Mutations at the interface between a nanobody and a bacterial DUF3368 protein

The starting design was a 120-residue nanobody (VHH) that lay against the N-terminal loop and two helix ends of its target, a bacterial DUF3368 domain-containing protein. All structures and binding effects here were inferred by computation, not observed.

Target sequence: MPNWKSTLPSMDKRIVINTGPLIALMRMKALEIPGKLDLTFITPEEVRRELDDGASVGYPPVRPVWLSYQRLQSPLPTLVTSVLDAGEAAVIQLAIDEGIAQVCIDELKGRRMARAVGLKVTGALGLLGKAKREGIISEVRPYLDRALQTGIRYHPDLVQRFLEALGE

Starting nanobody: QVQLQESGGGLVQPGGSLRLSCAASGFTLGNKVMYWVRQAPEKGLEWVSTIFVAVDKTYYKDSVKGRFTVSRDNAKNTLYLQMNSLKPEDAAQYYCAAYVDVDGEQKLYRGQGTQVTVSS

Folding the sequences together gives this model.
């Protein structure tokens, strides 16, 4: 019998992803990796606009074929909009509106708010870790090296614990 | 220590009702996403319901909509599943589950389950 204790089996493969993790994956040259995971990635139109704005000022385009866009159906609570930017707030609201229990957010304030409403929270590194565990990639270290080269900063203790958990 | 304990299962006739309880300890329900799932013999796990407790939104599998209702009692730190108009296909071991943040890591917890049997 599969071990459902660590994951809810196949009940909801949907995950709402924010701008930060998408940009991080692009800079690590890992943008194709989420499409190989057994997940369905959705993002609100606010995030699409942020990604499109980056492309208009010379960033590489972030338009992976595995990413679906949706519009919000409900207004955000005033408290949420007072502490988060529009992309993060939209990610959390879309998850709640669609009954999606999982989000991918890298920025601390957004992660805290998502946890506060009970959402399961992962980030760009979490997706790479999942990809290694599923055999999609053999090592995560080359991606971390590229992150450092492009100026992405992670705490050394976080990086060490992440690599140790993966046997690297 | 985080624990979930289901109770309230039993034997009922088709059309009958049961109320399941899910008592939580080691965390508070108030801001969690909680699940009801079930498993019948020789079948895989089946999603029944999701509740976003902080915003009081609940989602149900289509086959149980209108018959099953999730509720909670925050003072007792307990989640409930009211099951009405029970059918033979509802017979299963029922579990509640949640992701809980322990030491900065979200982990999935569930109880031992409670058996629901529907027979004439």
């Amino acid at each position: 019998m599969p071990n459902w204790k660590s994951t809810l089996p196949s009940m909801d493969k949907r995950i709402v992803i924010n701008t930060g993790p998408l940009i991080a994956l692009m800079r690590m040259k890992a943008l194709e990796i989420p499409g190989k995971l057994d997940l369905t990635f959705i993002t609100p139109e606010e995030v699409r606009r942020e990604l499109d704005d980056g492309a208009s000022v010379g960033y590489p385009p972030v338009r992976p074929v595995w990413l679906s866009y949706q519009r919000l159906q409900s207004p955000l609570p005033t408290l949420v909009t007072s502490v988060l930017d529009a992309g993060e707030a939209a990610v959390i609201q879309l998850a709640i509106d669609e009954g999606i229990a999982q989000v991918c957010i890298d920025e601390l304030k957004g992660r805290r708010m998502a946890r506060a409403v009970g959402l399961k929270v992962t980030g760009a590194l979490g997706l790479l870790g999942k990809a290694k565990r599923e055999g999609i990639i053999s090592e995560v270290r080359p991606y971390l090296d590229r992150a450092l080269q492009t100026g992405i900063r992670y705490h050394p203790d976080l990086v060490q614990r992440f690599l140790e958990a993966l046997g690297e | 220590q985080v624990q979930l304990q289901e109770s309230g299962g039993g034997l009922v006739q088709p059309g009958g009702s049961l109320r399941l309880s899910c008592a939580a300890s080691g965390f508070t329900l108030g801001n969690k996403v909680m699940y009801w799932v079930r498993q019948a013999p020789e079948k895989g796990l089946e999603w029944v319901s999701t509740i976003f407790v902080a915003v009081d939104k609940t989602y149900y599998k289509d086959s149980v909509k209108g018959r099953f209702t999730v509720s909670r009692d925050n003072a007792k730190n307990t989640l409930y599943l009211q099951m009405n108009s029970l059918k033979p296909e509802d017979a299963a071991q029922y579990y509640c589950a949640a992701y809980v943040d322990v030491d900065g890591e979200q982990k999935l917890y569930r109880g031992q389950g409670t058996q629901v049997t529907v027979s004439s």

Numbering is sequential along each chain, not an antibody scheme, and residues belong to the nanobody unless marked as the target's. In CDR1, N31 hydrogen-bonded to the backbone of target A116 and G118, and V33 rested on target G118. In CDR2, F52 covered target I96, G99, I100, A101 and L119, K57 formed a salt bridge with target D97, and Y59 hydrogen-bonded to the backbone of target I96 and D97. CDR3 reached target R115 and K120 and, together with framework residues, surrounded target W4.

The first mutant carried A97Y+D101E, and with these included the binder was predicted to underperform the starting design. In CDR3, A97 had touched target W4 and D101 had paired with target R115. The mutant could not be placed reliably on the target. Tyrosine may have been too bulky for the alanine's place, but the two mutations were not separated.

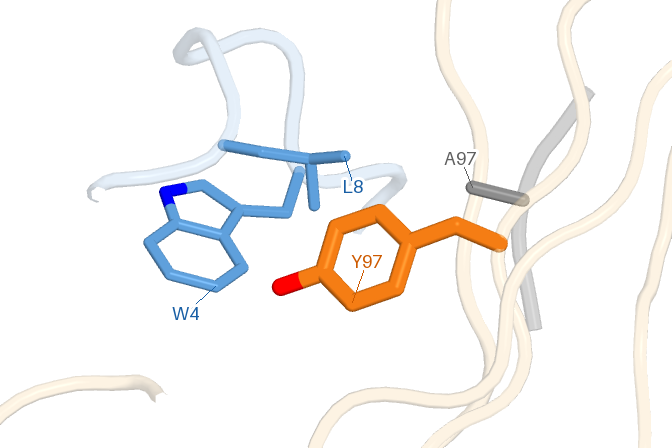
A97Y is shown with target W4 and L8, with the old side chain gray, the new one orange and target residues blue. Only one of the repeated predictions is pictured each time, with dashes for its possible hydrogen bonds; the discussion ignores those that don't recur across predictions.

What V33G+Y59R did to predicted binding was weaken it greatly, and no dependable complex emerged. Glycine removed the side chain that had met target G118, while arginine replaced the ring lying against target E98 and G99 with a flexible, charged chain. Either change could have loosened the fit.

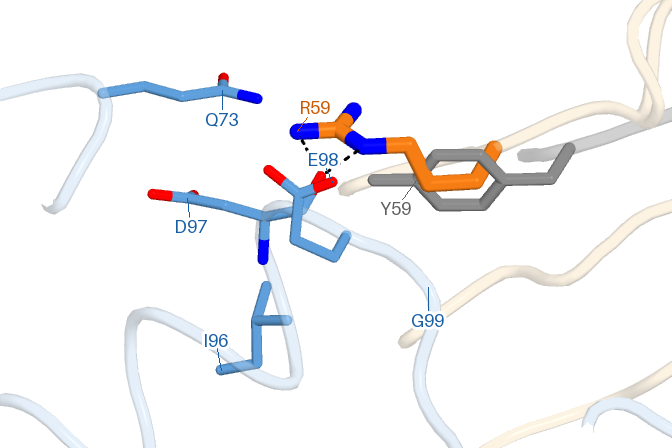
Y59R is shown with target Q73 and I96 to G99.

For V33T+A54L+D101E, the computed call was that binding was down. Threonine put a hydroxyl at the contact with target G118, leucine enlarged a CDR2 residue that had no consistent partner, and glutamate lengthened the acid facing target R115. The mutant's placement was uncertain, so its contacts offered no explanation.

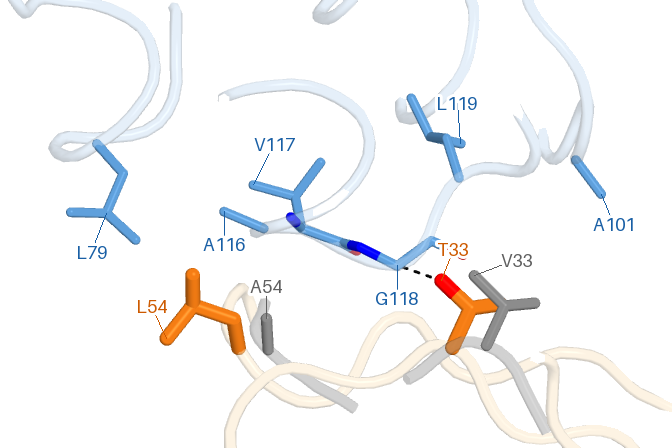
V33T and A54L are shown with target L79, A101 and A116 to L119.

The Y59H mutant was expected to bind the target better, and it became the running best. Histidine still lay against target E98 and G99, but its backbone hydrogen bonds went to target I96 and G99 instead of I96 and D97. The shorter ring, with two nitrogens available for hydrogen bonding, plausibly suited the exposed backbone at this helix end. The gain came even though K57 lost its salt bridge and F52 drew away from target I100 and A101.

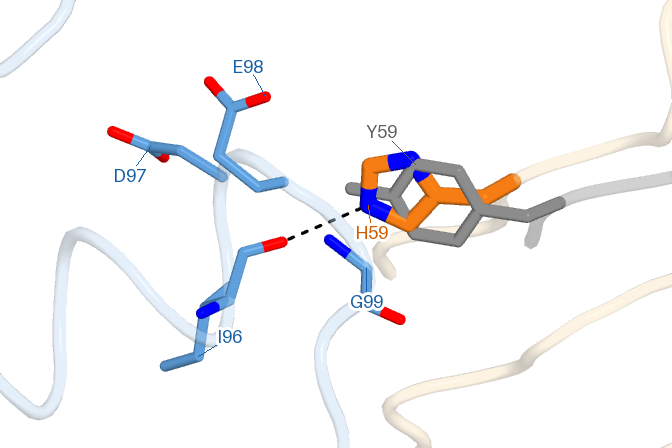
Y59H is shown with target I96, D97, E98 and G99.

Following N31K+K32H+F52M, modelled affinity decreased sharply relative to the running best, and no binding mode could be trusted. N31 had bonded to the target backbone and F52 had covered target I96, G99 and L119, whereas K32 had only grazed target V117 and G118. Positions 31 and 52 were therefore the likelier causes.

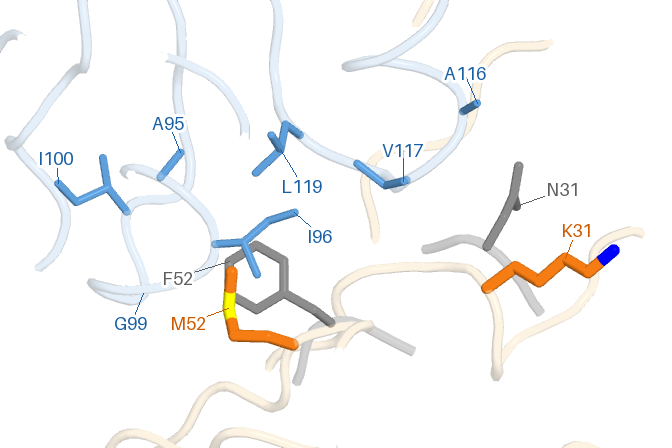
F52M and N31K are shown with target residues including I96, G99, A116 and L119.

Next, V33I+H59Y+K107F was examined, and predicted binding was diminished by it. I33 extended from target G118 to A101 and L119, and position 107 in CDR3 remained without a stable partner. The restored tyrosine bonded to the backbone of target I96 but not G99. That reversal may have outweighed new contacts from L45 and Y99 to the target's N-terminal loop.

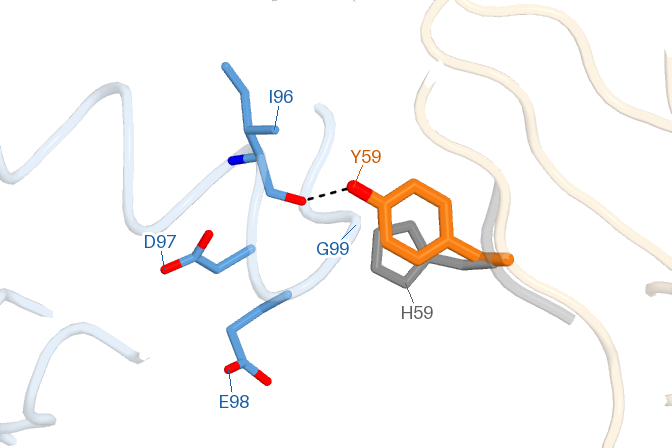
H59Y is shown with target I96 to G99.

With N31T+F52Y+Y99S included, the binder was predicted to fall far short of the running best. These mutations shortened the residue bonded to target A116, added a hydroxyl to the ring beside target I96 and L119, and removed the CDR3 ring resting on target P9 and K120. No credible arrangement resulted, and the loss could not be assigned to any one change.

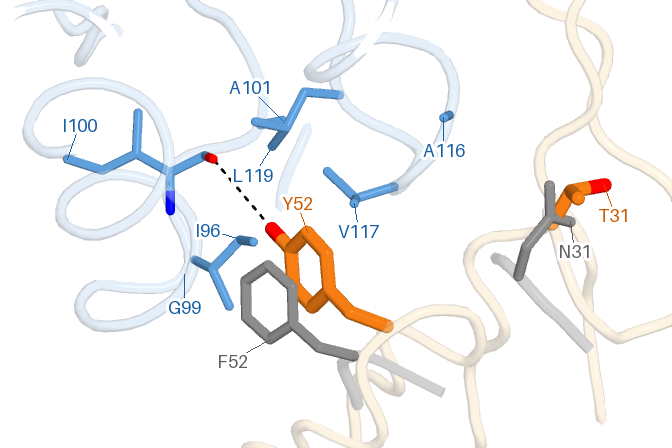
F52Y and N31T are shown with target residues including I96, G99, A116 and L119.

The computed effect of N31K+H59Y was to weaken binding. Lysine gave up the asparagine's hydrogen bonds and merely brushed target A116 to G118. Tyrosine again bonded to the backbone of target D97 rather than G99, and K57 lost contact with target I96. Both helix ends were thus disturbed, and either could have contributed.

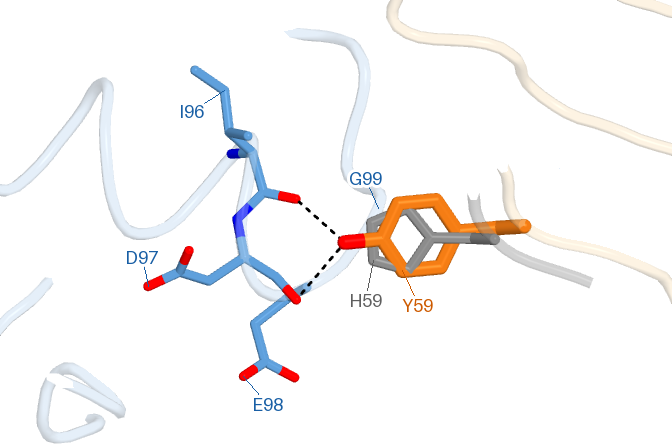
H59Y is shown beside target I96, D97, E98 and G99.

The prediction for A54L+K107N was that binding was up, and both mutations were carried forward. A54 had scarcely reached target A116 and V117, whereas the longer leucine settled against target V117. Position 107 made no lasting contact before or after. The new hydrophobic contact was the more natural explanation, although no mutant isolated it.

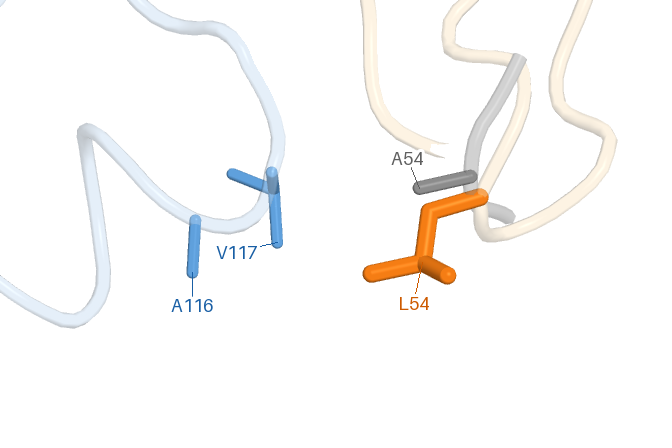
A54L is shown with target A116 and V117.

The Y99A mutant bound the target better, as modelled, and became the running best. Alanine lost the tyrosine's contact with target K120, and the nanobody shifted. L108 and R110 gained backbone-to-backbone hydrogen bonds with target L8 and S6, respectively, and Y109 met target T7. Meanwhile Y35 left target A101, and L45 left target W4 and T7. Removing the large ring apparently let the end of CDR3 pair with the target's N-terminal loop, much as neighboring strands do.

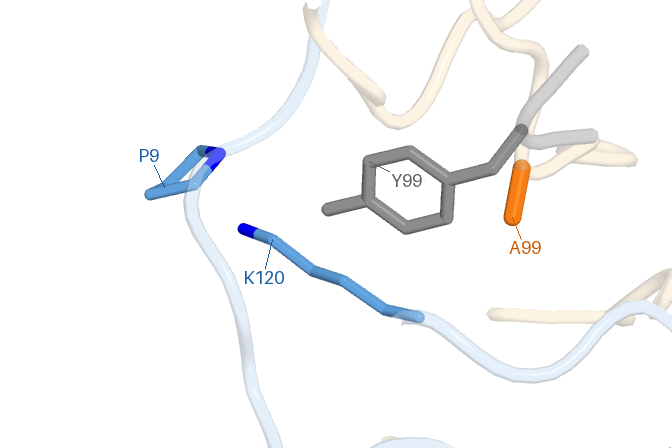
Y99A is shown with target P9 and K120.

Predicted affinity following F52M+V102E decreased relative to the running best. Methionine kept contact with target I96 and G99 but not L119, suggesting that a flexible chain filled this site less well than a flat ring. Position 102 in CDR3 had no regular partner in either form, though an effect of its new charge could not be excluded.

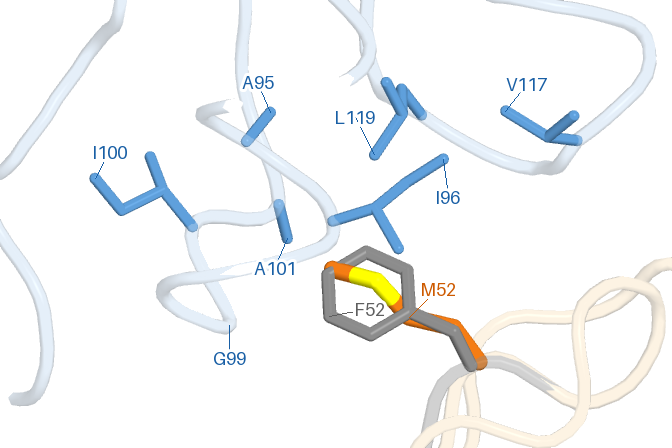
F52M is shown with target residues including I96, G99 and L119.

When L29I+G30S+L108I was examined, computed binding was enhanced, and all three mutations were kept. Positions 29 and 30 in CDR1 did not engage the target, and I108 preserved both the backbone hydrogen bond and the packing with target L8. N31 lost its bond to target A116, and V37 its contact with target M11. The contacts did not explain the improvement.

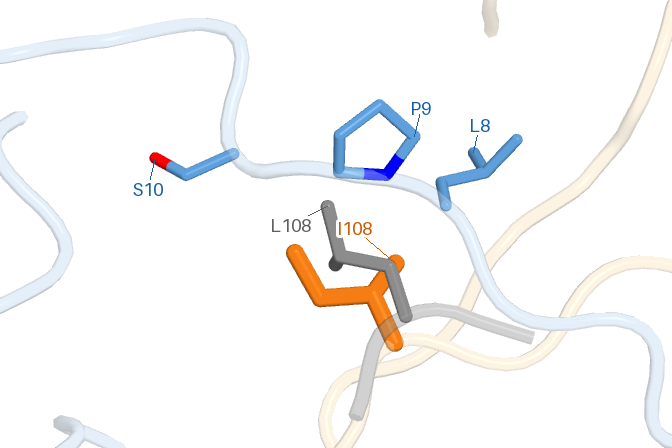
L108I is shown with target L8, P9 and S10.

As long as N31E was included, the binder was expected to trail the running best by a wide margin. The backbone-to-backbone hydrogen bond with target G118 disappeared, and glutamate only skimmed target A116 to G118. A longer side chain may have kept the two backbones apart, and a negative charge is generally unfavorable near the carbonyls at a helix's C-terminal end.

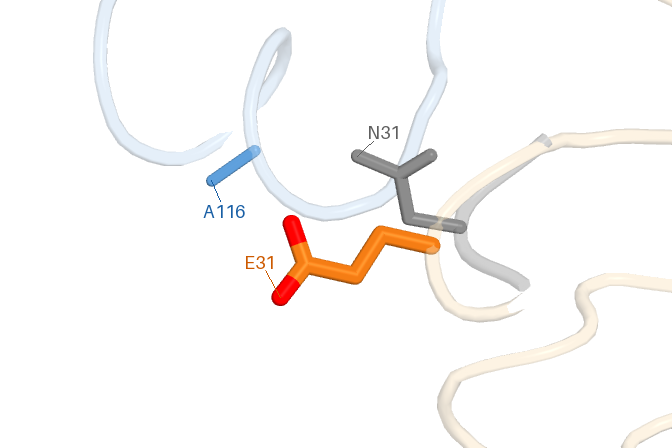
N31E is shown with target A116.

What V33Y did to modelled binding was weaken it severely. Valine had fitted against target G118, whereas the tyrosine mutant found no convincing position on the target. Glycine allows a very close approach, which probably left too little room for an aromatic ring.

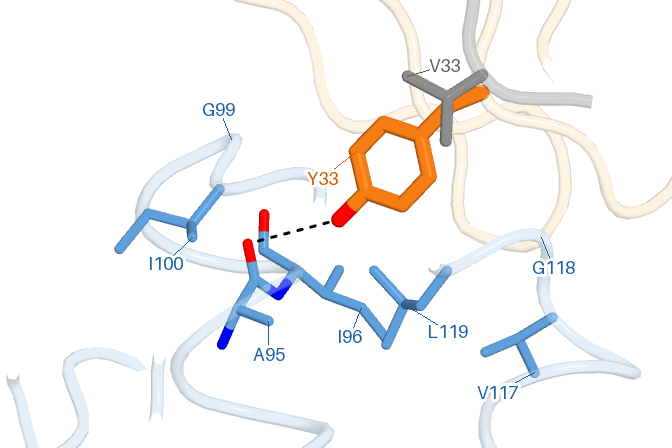
V33Y is shown with target residues including I96, G99, G118 and L119.

For F52V, the call was that predicted binding was far down, with the complex left poorly defined. Valine is hydrophobic but was presumably too short to span target I96, G99 and L119 as phenylalanine had. This agreed with the losses in mutants carrying methionine or tyrosine here, pointing to a preference for a nonpolar ring.

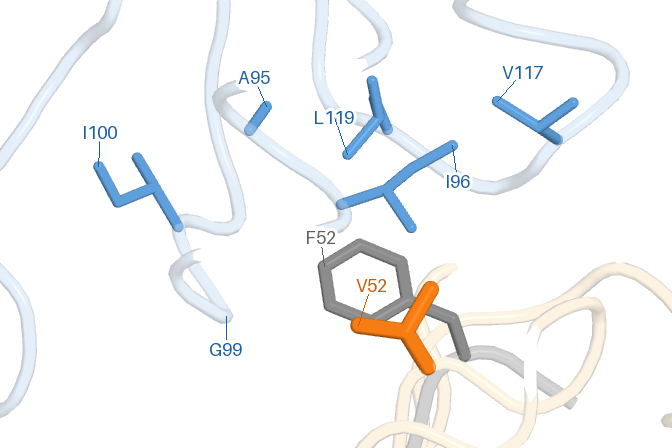
F52V is shown with target residues including I96, G99 and L119.

The V33I mutant was predicted to bind about as well as the running best, and valine was retained. Isoleucine kept the contact with target G118 and added target A101 and L119. The site appeared to tolerate one more carbon without rewarding it, which also made V33I an unlikely cause of the earlier loss with V33I+H59Y+K107F.

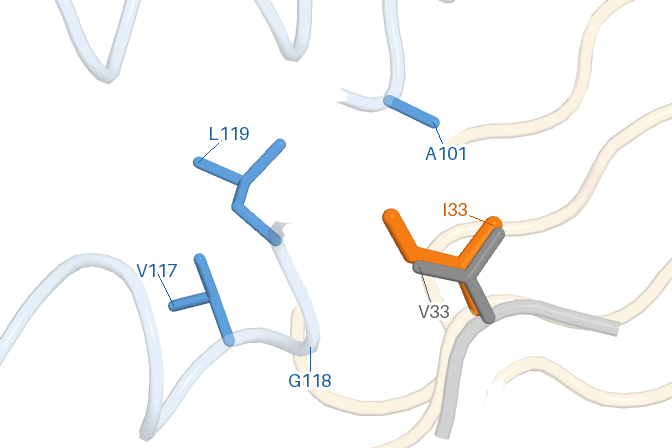
V33I is shown with target A101, V117, G118 and L119.

Following N31Q, computed affinity decreased. Glutamine kept the amide but, like glutamate and lysine, lost the backbone bond to target G118 and made only glancing contact. Q106 also lost its bond to target G118. Extra length alone therefore seemed harmful, with charge perhaps explaining the larger loss for glutamate.

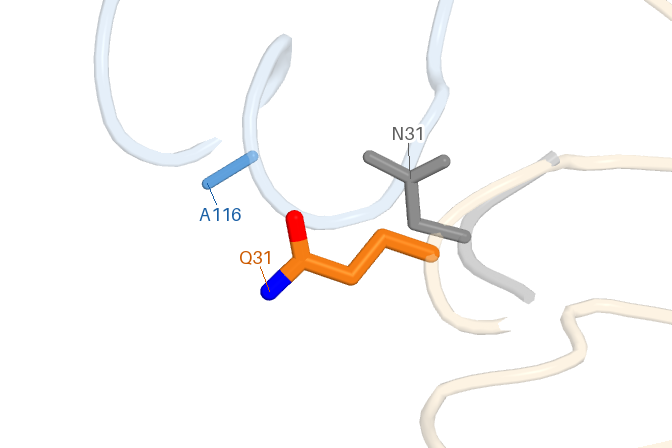
N31Q is shown with target A116.

D101E was then examined alone, and predicted binding was essentially unaffected, so aspartate stayed. By this stage D101 no longer held its initial salt bridge, and the longer glutamate only just reached target R115. This charge pair seemed to matter little in the shifted interface.

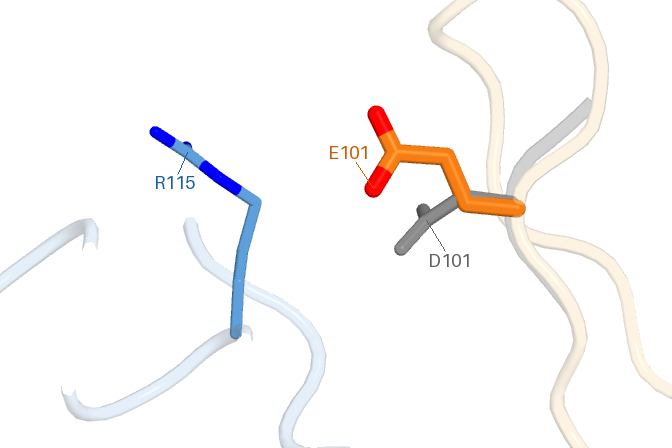
D101E is shown with target R115.

The best design overall carried L29I+G30S+A54L+Y59H+Y99A+K107N+L108I. It was predicted to bind far better than the start, with a confidently modelled interface.

Final nanobody: QVQLQESGGGLVQPGGSLRLSCAASGFTISNKVMYWVRQAPEKGLEWVSTIFVLVDKTHYKDSVKGRFTVSRDNAKNTLYLQMNSLKPEDAAQYYCAAAVDVDGEQNIYRGQGTQVTVSS

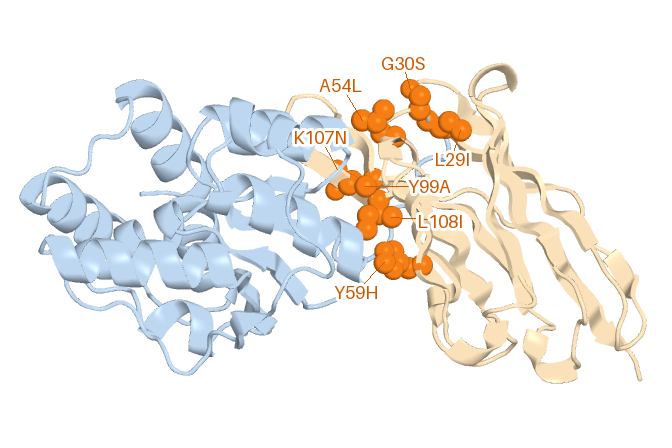
The final complex is shown with the target pale blue, the nanobody pale orange and side chains that differ from the start as orange spheres.

The predictions favored a binder that hydrogen-bonded to this target's exposed backbone and covered the hydrophobic residues beside it. Around target I96 to G99, they favored histidine at position 59 and phenylalanine at 52. Around target V117 and G118, they favored asparagine at 31, valine or isoleucine at 33 and probably leucine at 54. Along the target's N-terminal loop, a small residue at 99 went with backbone pairing through I108 and R110 and packing by Y109, while the starting salt bridges appeared dispensable. The changes to avoid, by these predictions, were longer or acidic side chains at 31, an aromatic ring at 33, loss of the phenyl ring at 52, and a return to tyrosine at 59 or 99.